Q: The target is a cytosolic protein from Bacillales: MEYTYPIDVDWSQEEMVAVISFFNAIEAYYESQVERELLMIRYREFKQVVPGKADEKNMFNDFKQQSGYDSYQVVKQAKQNPDQKTLKNS

The starting nanobody, numbered sequentially, is: ELQLVESGGGLVQAGGSLTVSCAASGFTFSYDLMHWSRQAPGKERELVATITAFGRIYYADTVKGRFTISRDNAKNTLYLQMNSLKPEDTAMYYCARNELGYNFYTYWGQGTQVTVSG

Here is the predicted structure of the unmutated complex.
Amino acid sequence: MEYTYPIDVDWSQEEMVAVISFFNAIEAYYESQVERELLMIRYREFKQVVPGKADEKNMFNDFKQQSGYDSYQVVKQAKQNPDQKTLKNS
Amino acid sequence: ELQLVESGGGLVQAGGSLTVSCAASGFTFSYDLMHWSRQAPGKERELVATITAFGRIYYADTVKGRFTISRDNAKNTLYLQMNSLKPEDTAMYYCARNELGYNFYTYWGQGTQVTVSG
Repeated sequence: MEYTYPIDVDWSQEEMVAVISFFNAIEAYYESQVERELLMIRYREFKQVVPGKADEKNMFNDFKQQSGYDSYQVVKQAKQNPDQKTLKNS
Repeated sequence: ELQLVESGGGLVQAGGSLTVSCAASGFTFSYDLMHWSRQAPGKERELVATITAFGRIYYADTVKGRFTISRDNAKNTLYLQMNSLKPEDTAMYYCARNELGYNFYTYWGQGTQVTVSG
């Protein structure tokens, strides 16, 4: 089944791309691997679009419902493993 | 040198179809996020569709079901097939690439004009 990204239609083109690019990094974690520094860069850009924790939680839950991917756990893994260059779903 | 060159724009009747293309050079087409955006006169640029190297696709709601994004990695070419065109689709269509390294840069083409009449 196809899924889509949780996008707000009121965002600018740049904001939409930043949010999509973050979720693309989450996809890479589950489907292959992602560099930890790249993931953290995209998470920081995502947080500039979605600064509120409640909004972030809602978007992560929506994406998880659609894709099965747990963005919260991926970001947590990146933060807790500062010495790992590459992250992937084990 | 990185270059993105759009082509295939033109005048088309409402309800018609058109394919625009983007030829990329100066980089490997392998892992970047590629996308089409468009800008109509007096409006902000809006995202139309994205595609990853893994084939993950996003469409804006305004084009979903009518437009198809695809990429040919061997030819370094991005496509946008536009069906059931409406006057509201009239815009300059831009190909773009987001570099997926440590710097978050968007590289833009010069655009190709699509005009839908009727």

A: All structures and binding effects here are computed predictions, not laboratory measurements.

Q: In which direction do binder mutations His35 to Met, Phe54 to Ser, Tyr58 to Asn and Tyr102 to Asp push binding?

A: Sharply downward, in the prediction. Originally, Tyr58 rests against target Tyr5, Ile7 and Ile20, and Tyr102 against target Glu37 and Ile41. The candidate cannot be placed reliably, perhaps because small polar groups cannot cover those largely hydrophobic patches.

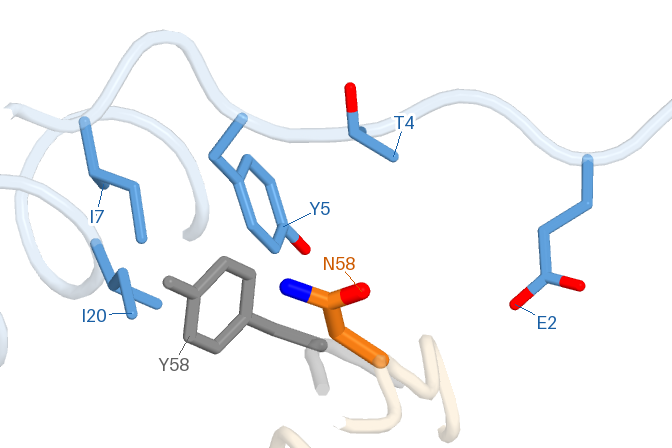
Tyr58 to Asn near target Tyr5, Ile7 and Ile20, with the old side chain gray, the new orange and the target blue. Throughout, dashed lines are the polar contacts of just the one model drawn; the text counts only contacts that most of the models share.

Q: Are Leu33 to Arg, Tyr58 to Thr, Tyr102 to Ser and Phe104 to Val a gain or a loss?

A: A large predicted loss, with no dependable pose. Three contacting rings disappear, including Phe104 against target Ala18 and Ser21. Position 33 also brings a charge near target Val17 and Ile20, plausibly a poor match.

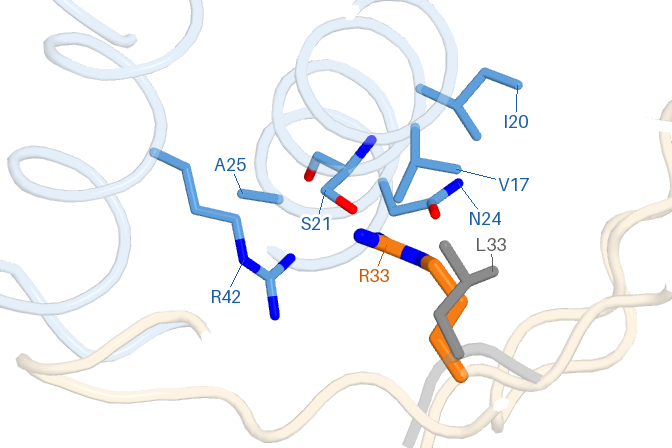
Leu33 to Arg, overlaid on the earlier pose, near target Val17, Ile20 and Asn24.

Q: Say we introduce Leu33 to Trp, Thr50 to Ile, Phe54 to Trp and Leu100 to Pro. Gain, loss or no real change?

A: A heavy computed loss. Leu33 and Thr50 only graze target Ile20, yet bulkier replacements may crowd it, and proline may distort CDR3. Without a trustworthy pose, that is conjecture.

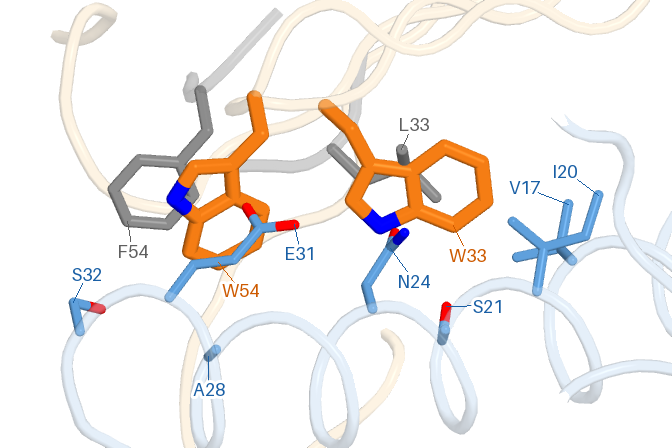
Leu33 to Trp and Phe54 to Trp, with target Ile20, Asn24 and Ser32.

Q: Could Thr50 to Ser and Gly101 to Glu give a tighter hold?

A: No, a far looser one is expected, with no settled placement. Gly101 lies at the edge of target Leu38 and Ile41, where a charge may be unwelcome, while serine removes a methyl near target Ile20. Either could matter.

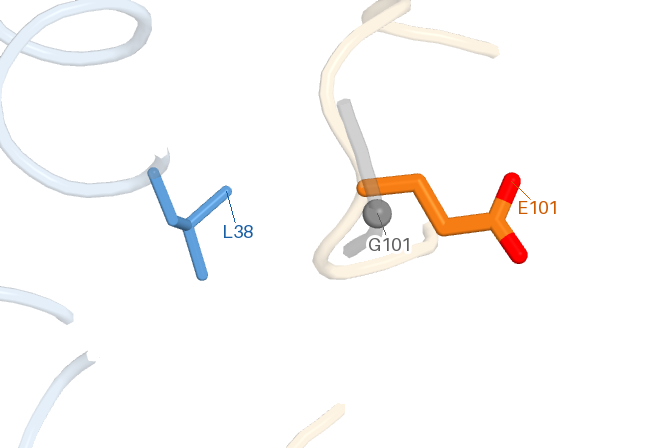
Gly101 to Glu beside target Leu38.

Q: Do His35 to Phe, Tyr58 to Phe, Gly101 to Gln and Phe104 to Asn compromise binding?

A: No, predicted binding roughly matches the start, which remains the current lead. Phe35 still meets target Val17, and Phe58 keeps tyrosine's partners, suggesting the hydroxyl is dispensable. Asn104 trades packing on target Ala18 and Ser21 for a hydrogen bond to Glu45.

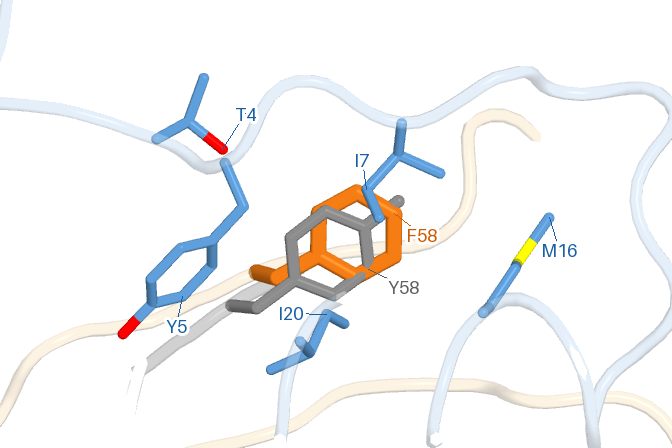
Tyr58 to Phe among target Tyr5, Ile7 and Ile20.

Q: Which way do His35 to Thr and Thr52 to Leu move binding?

A: It stays about level in the model, so neither is kept. Leu52 reaches beyond target Asn24 to Tyr5 and Ile20, while the shorter Thr35 largely lets go of target Val17. The effects may cancel.

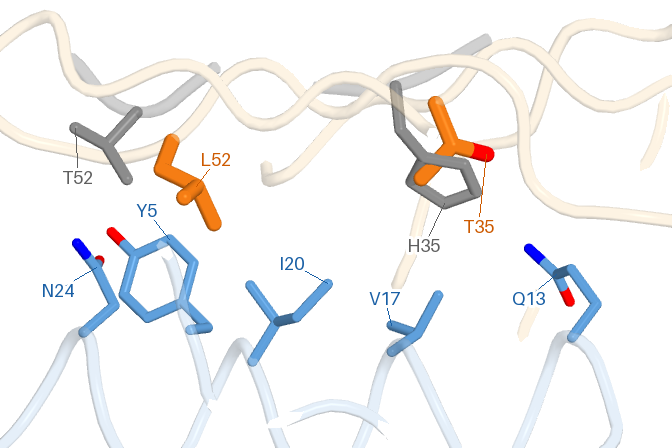
Thr52 to Leu and His35 to Thr, with target Tyr5, Val17, Ile20 and Asn24.

Q: Would you call Thr50 to Asp with Arg56 to Asn a gain or a loss?

A: A large modelled loss, leaving the pose uncertain. Arg56 hydrogen-bonds to target Tyr3 and forms a salt bridge with target Glu31. Asparagine lacks that reach and charge, and Asp50 would put an acid beside hydrophobic target Ile20.

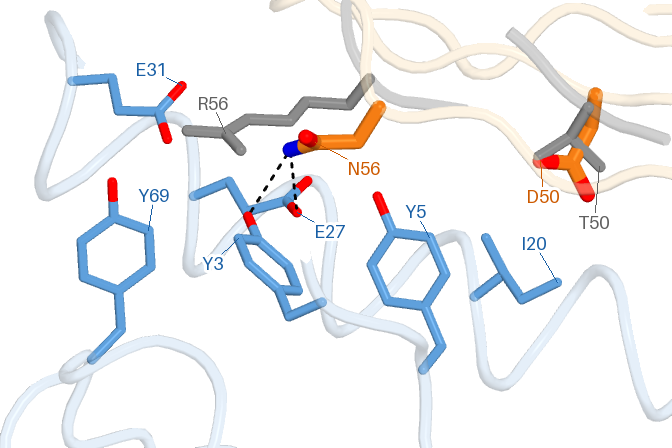
Arg56 to Asn and Thr50 to Asp, with target Tyr3, Ile20 and Glu31.

Q: Suppose we make Thr50 to Asn, Phe54 to Pro, Arg56 to Lys and Phe104 to Thr. Any change?

A: A steep predicted drop, without a credible complex. Lysine keeps the charge but lacks arginine's flat end group, which may suit target Tyr3. Proline in CDR2 or either other mutation could equally be responsible.

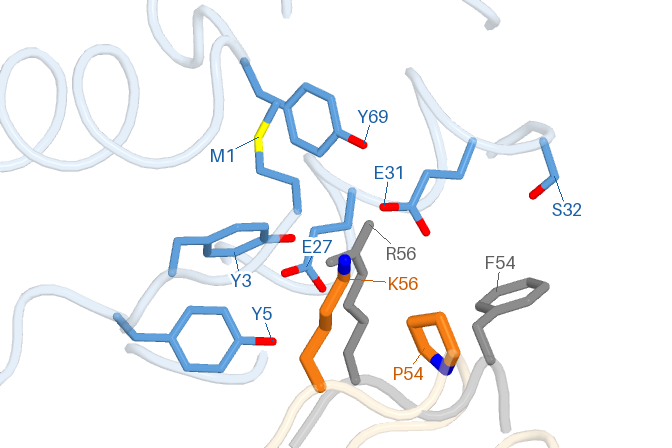
Arg56 to Lys and Phe54 to Pro, with target Tyr3, Glu31 and Ser32.

Q: Could Arg56 to Asp, Gly101 to Ile, Tyr102 to His and Phe104 to Ile tighten the hold?

A: No, the computed hold is much looser. Target Glu27 and Glu31, both partners of Arg56, could repel Asp56, though no reliable pose emerges to separate that from the CDR3 mutations.

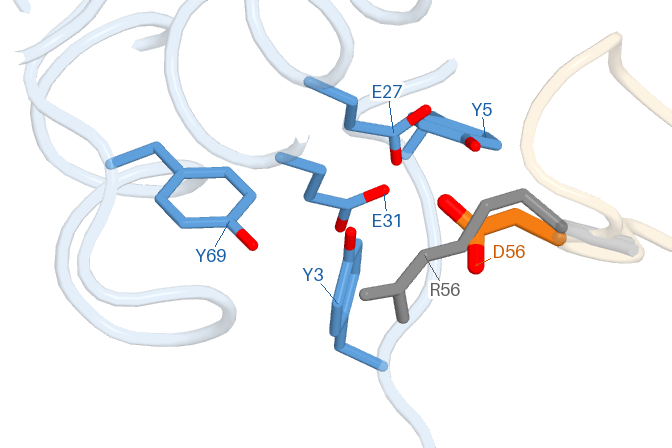
Arg56 to Asp, overlaid on the earlier pose, near target Tyr3, Glu27 and Glu31.

Q: Do Tyr58 to Leu and Tyr102 to Phe compromise binding relative to the current lead?

A: Yes, severely, and the prediction finds no convincing placement. Hydrophobicity alone seems insufficient: position 58 may need a ring against target Tyr5, Ile7 and Ile20, or position 102 its hydroxyl near target Glu37.

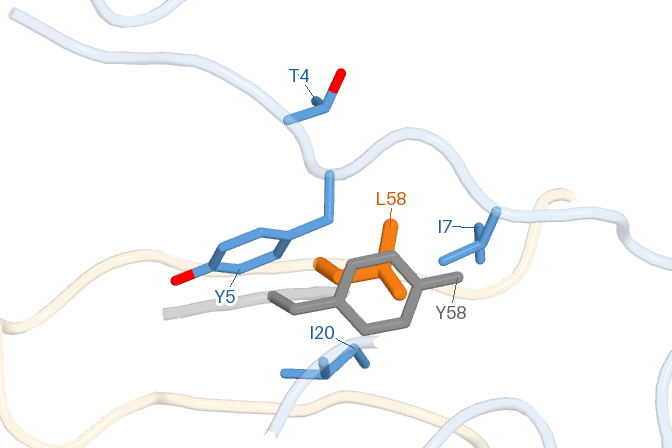
Tyr58 to Leu beside target Tyr5, Ile7 and Ile20.

Q: In which direction do Tyr31 to Asn and Leu100 to Gln push binding?

A: Strongly upward in the prediction, making this the current lead. Direct contacts do not explain it: position 31 has no stable partner before or after, and position 100 still skims target Leu38 and Arg42. However, the backbone of binder Gly101 now hydrogen-bonds to Arg42, and binder Tyr102 leans on Leu38, although His35 loses its packing against target Val17. CDR3 may be settling into a better fit.

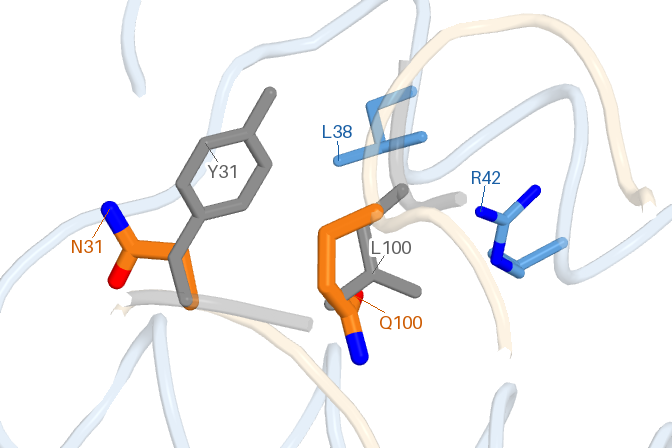
Leu100 to Gln and Tyr31 to Asn, with target Leu38 and Arg42.

Q: On that lead, are Gln100 to Met and Phe104 to Tyr a gain or a loss?

A: A predicted loss. Met100 packs against target Leu38 and Arg42, but the new contacts from binder Gly101 and Tyr102 vanish. In the current lead, Phe104 spans target Val17, Ala18, Ser21, Arg42 and Glu45. Tyr104 retains only Glu45, perhaps because its hydroxyl fits poorly.

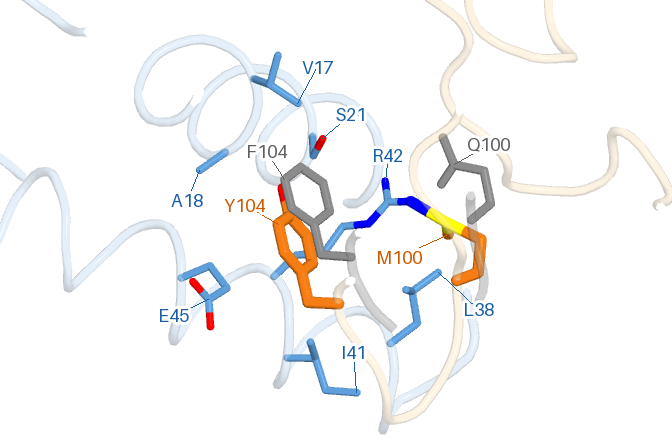
Phe104 to Tyr and Gln100 to Met, with target Ala18, Leu38, Arg42 and Glu45.

Q: Say we introduce Leu33 to Thr, Thr50 to Phe, Asn103 to Asp and Phe104 to Gln. Gain, loss or neither?

A: A large computed loss, with no clear binding arrangement. Polar groups replace Leu33, which now sits against target Ile20, and the broadly engaged Phe104. Lost hydrophobic packing or crowding from Phe50 could explain it.

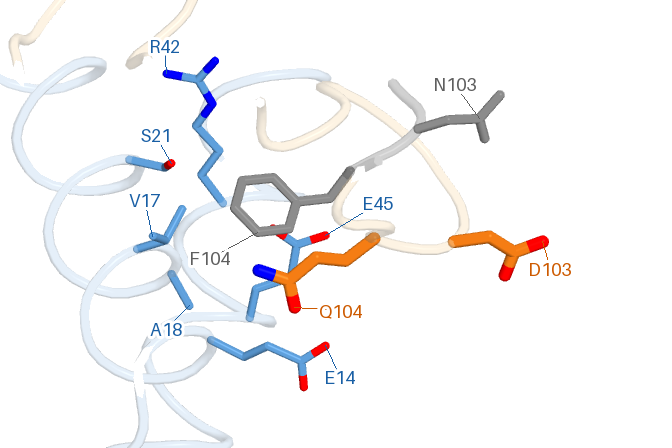
Phe104 to Gln and Asn103 to Asp, with target Ala18, Ser21 and Arg42.

Q: Could Phe29 to Tyr, Met34 to Gln, Asn98 to Thr and Gly101 to Thr give a tighter hold?

A: Yes, a tighter hold is predicted, and all four join the current lead. Thr98 packs against target Val17, which asparagine only brushes, plausibly through its methyl group. Thr101 preserves the backbone bond to target Arg42, while positions 29 and 34 still lack steady contacts. Binder Phe54 also gains target Glu27 and Ala28. No single mutation can take the credit.

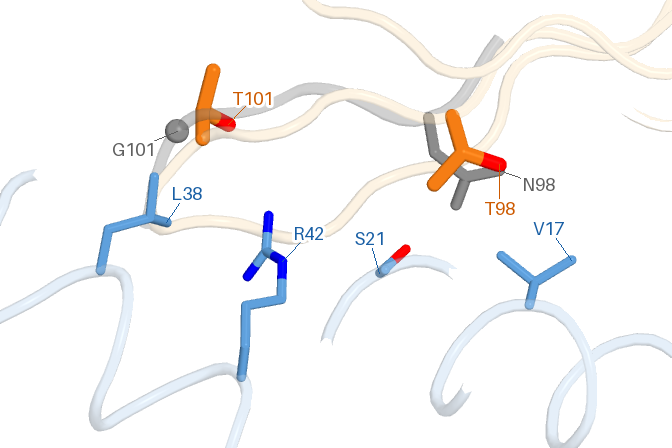
Gly101 to Thr and Asn98 to Thr, with target Val17 and Arg42.

Q: Do Phe54 to Tyr, Arg56 to Phe, Glu99 to Arg and Phe104 to Leu compromise binding?

A: No, modelled binding is similar, and the current lead stands. Tyr54 adds a hydrogen bond to target Ser32. Phe56 loses the hydrogen bond to target Tyr3 but packs against it and neighbours including Met1 and Tyr69, so positive charge seems optional here. Leu104 keeps only target Ser21 and Arg42, possibly offsetting the additions, and Arg99 has no lasting partner.

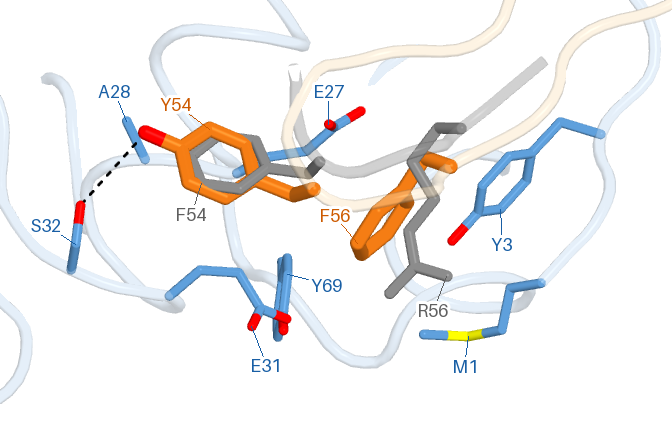
Arg56 to Phe and Phe54 to Tyr, with target Met1, Tyr3, Ser32 and Tyr69.

Q: Where do Asn103 to Tyr and Phe104 to Leu push binding?

A: Nowhere much, by prediction, so neither is adopted. Neither residue at 103 engages the target consistently. Leu104 gives up target Val17 and Glu45 but holds Ala18, Ser21 and Arg42, suggesting a smaller hydrophobic group can serve.

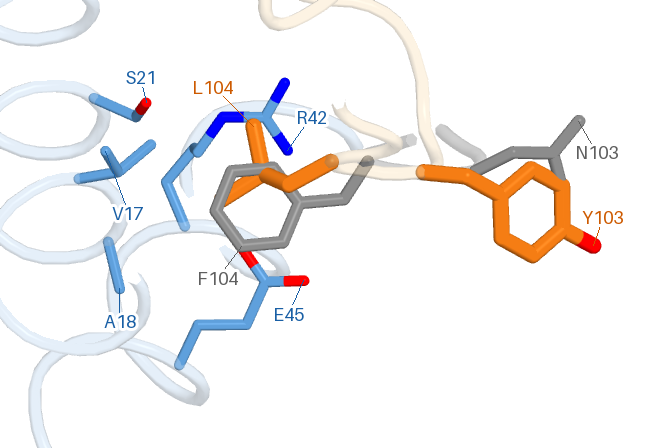
Phe104 to Leu and Asn103 to Tyr, with target Ala18, Ser21 and Arg42.

Q: Is Phe104 to Leu with Tyr105 to Arg a gain or a loss?

A: A predicted loss. Leu104 keeps most of the ring's contacts, but binder Phe54 slips off target Glu27 and Ala28. Leucine is tolerated in other candidates, so suspicion falls on Arg105. Any effect is presumably indirect, since neither residue at 105 steadily touches the target.

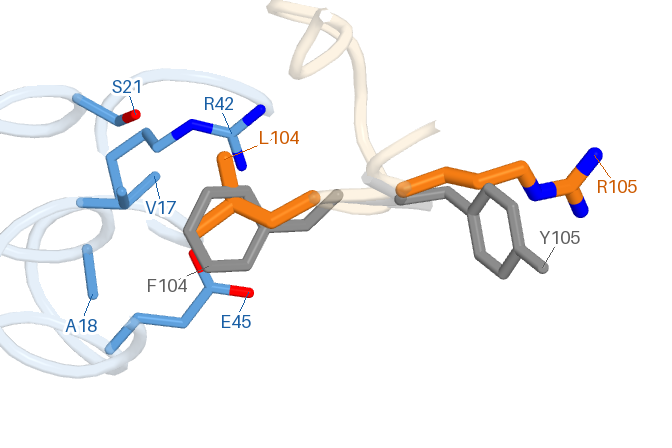
Phe104 to Leu and Tyr105 to Arg, with target Ala18, Arg42 and Glu45.

Q: Which design comes out best overall?

A: The one carrying Phe29 to Tyr, Tyr31 to Asn, Met34 to Gln, Asn98 to Thr, Leu100 to Gln and Gly101 to Thr. Its interface is confidently modelled, and its predicted binding far exceeds the start: ELQLVESGGGLVQAGGSLTVSCAASGFTYSNDLQHWSRQAPGKERELVATITAFGRIYYADTVKGRFTISRDNAKNTLYLQMNSLKPEDTAMYYCARTEQTYNFYTYWGQGTQVTVSG

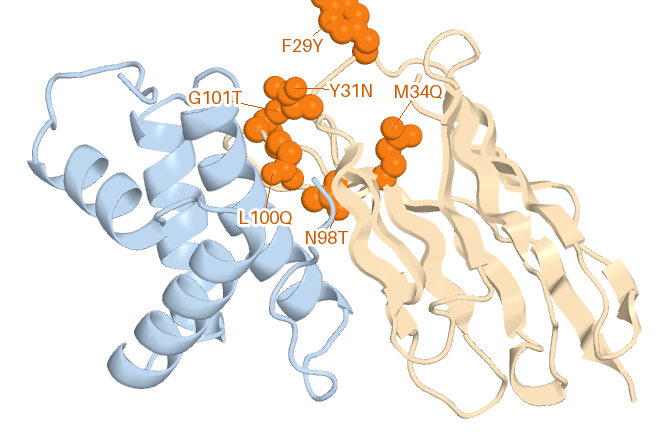
The whole final complex, with the target pale blue, the binder pale orange and the mutated side chains as orange spheres.

Q: What does this target want from a binder?

A: The predictions favor hydrophobic cover for its helical face. Binder Leu33, Thr50 and Tyr58 surround target Ile20, while binder His35, Thr98 and Phe104 meet target Val17. Framework residues Ser37, Leu47 and Trp108 hold target Gln13.

In CDR2, they favor rings at 54 and 58, and arginine or possibly phenylalanine at 56, against target Tyr3. In CDR3, they favor hydrogen bonds from Gln100 to target Ser21, from the backbone at 101 to target Arg42, and from Tyr102 to target Glu35, with that ring covering target Leu38 and Ile41. Phenylalanine suits 104, and leucine appears tolerable.

They argue against replacing Leu33, Thr50 or Tyr102, removing the ring at 58, or putting short polar residues at 56. Every such candidate is predicted to bind far worse, although each carries other mutations too.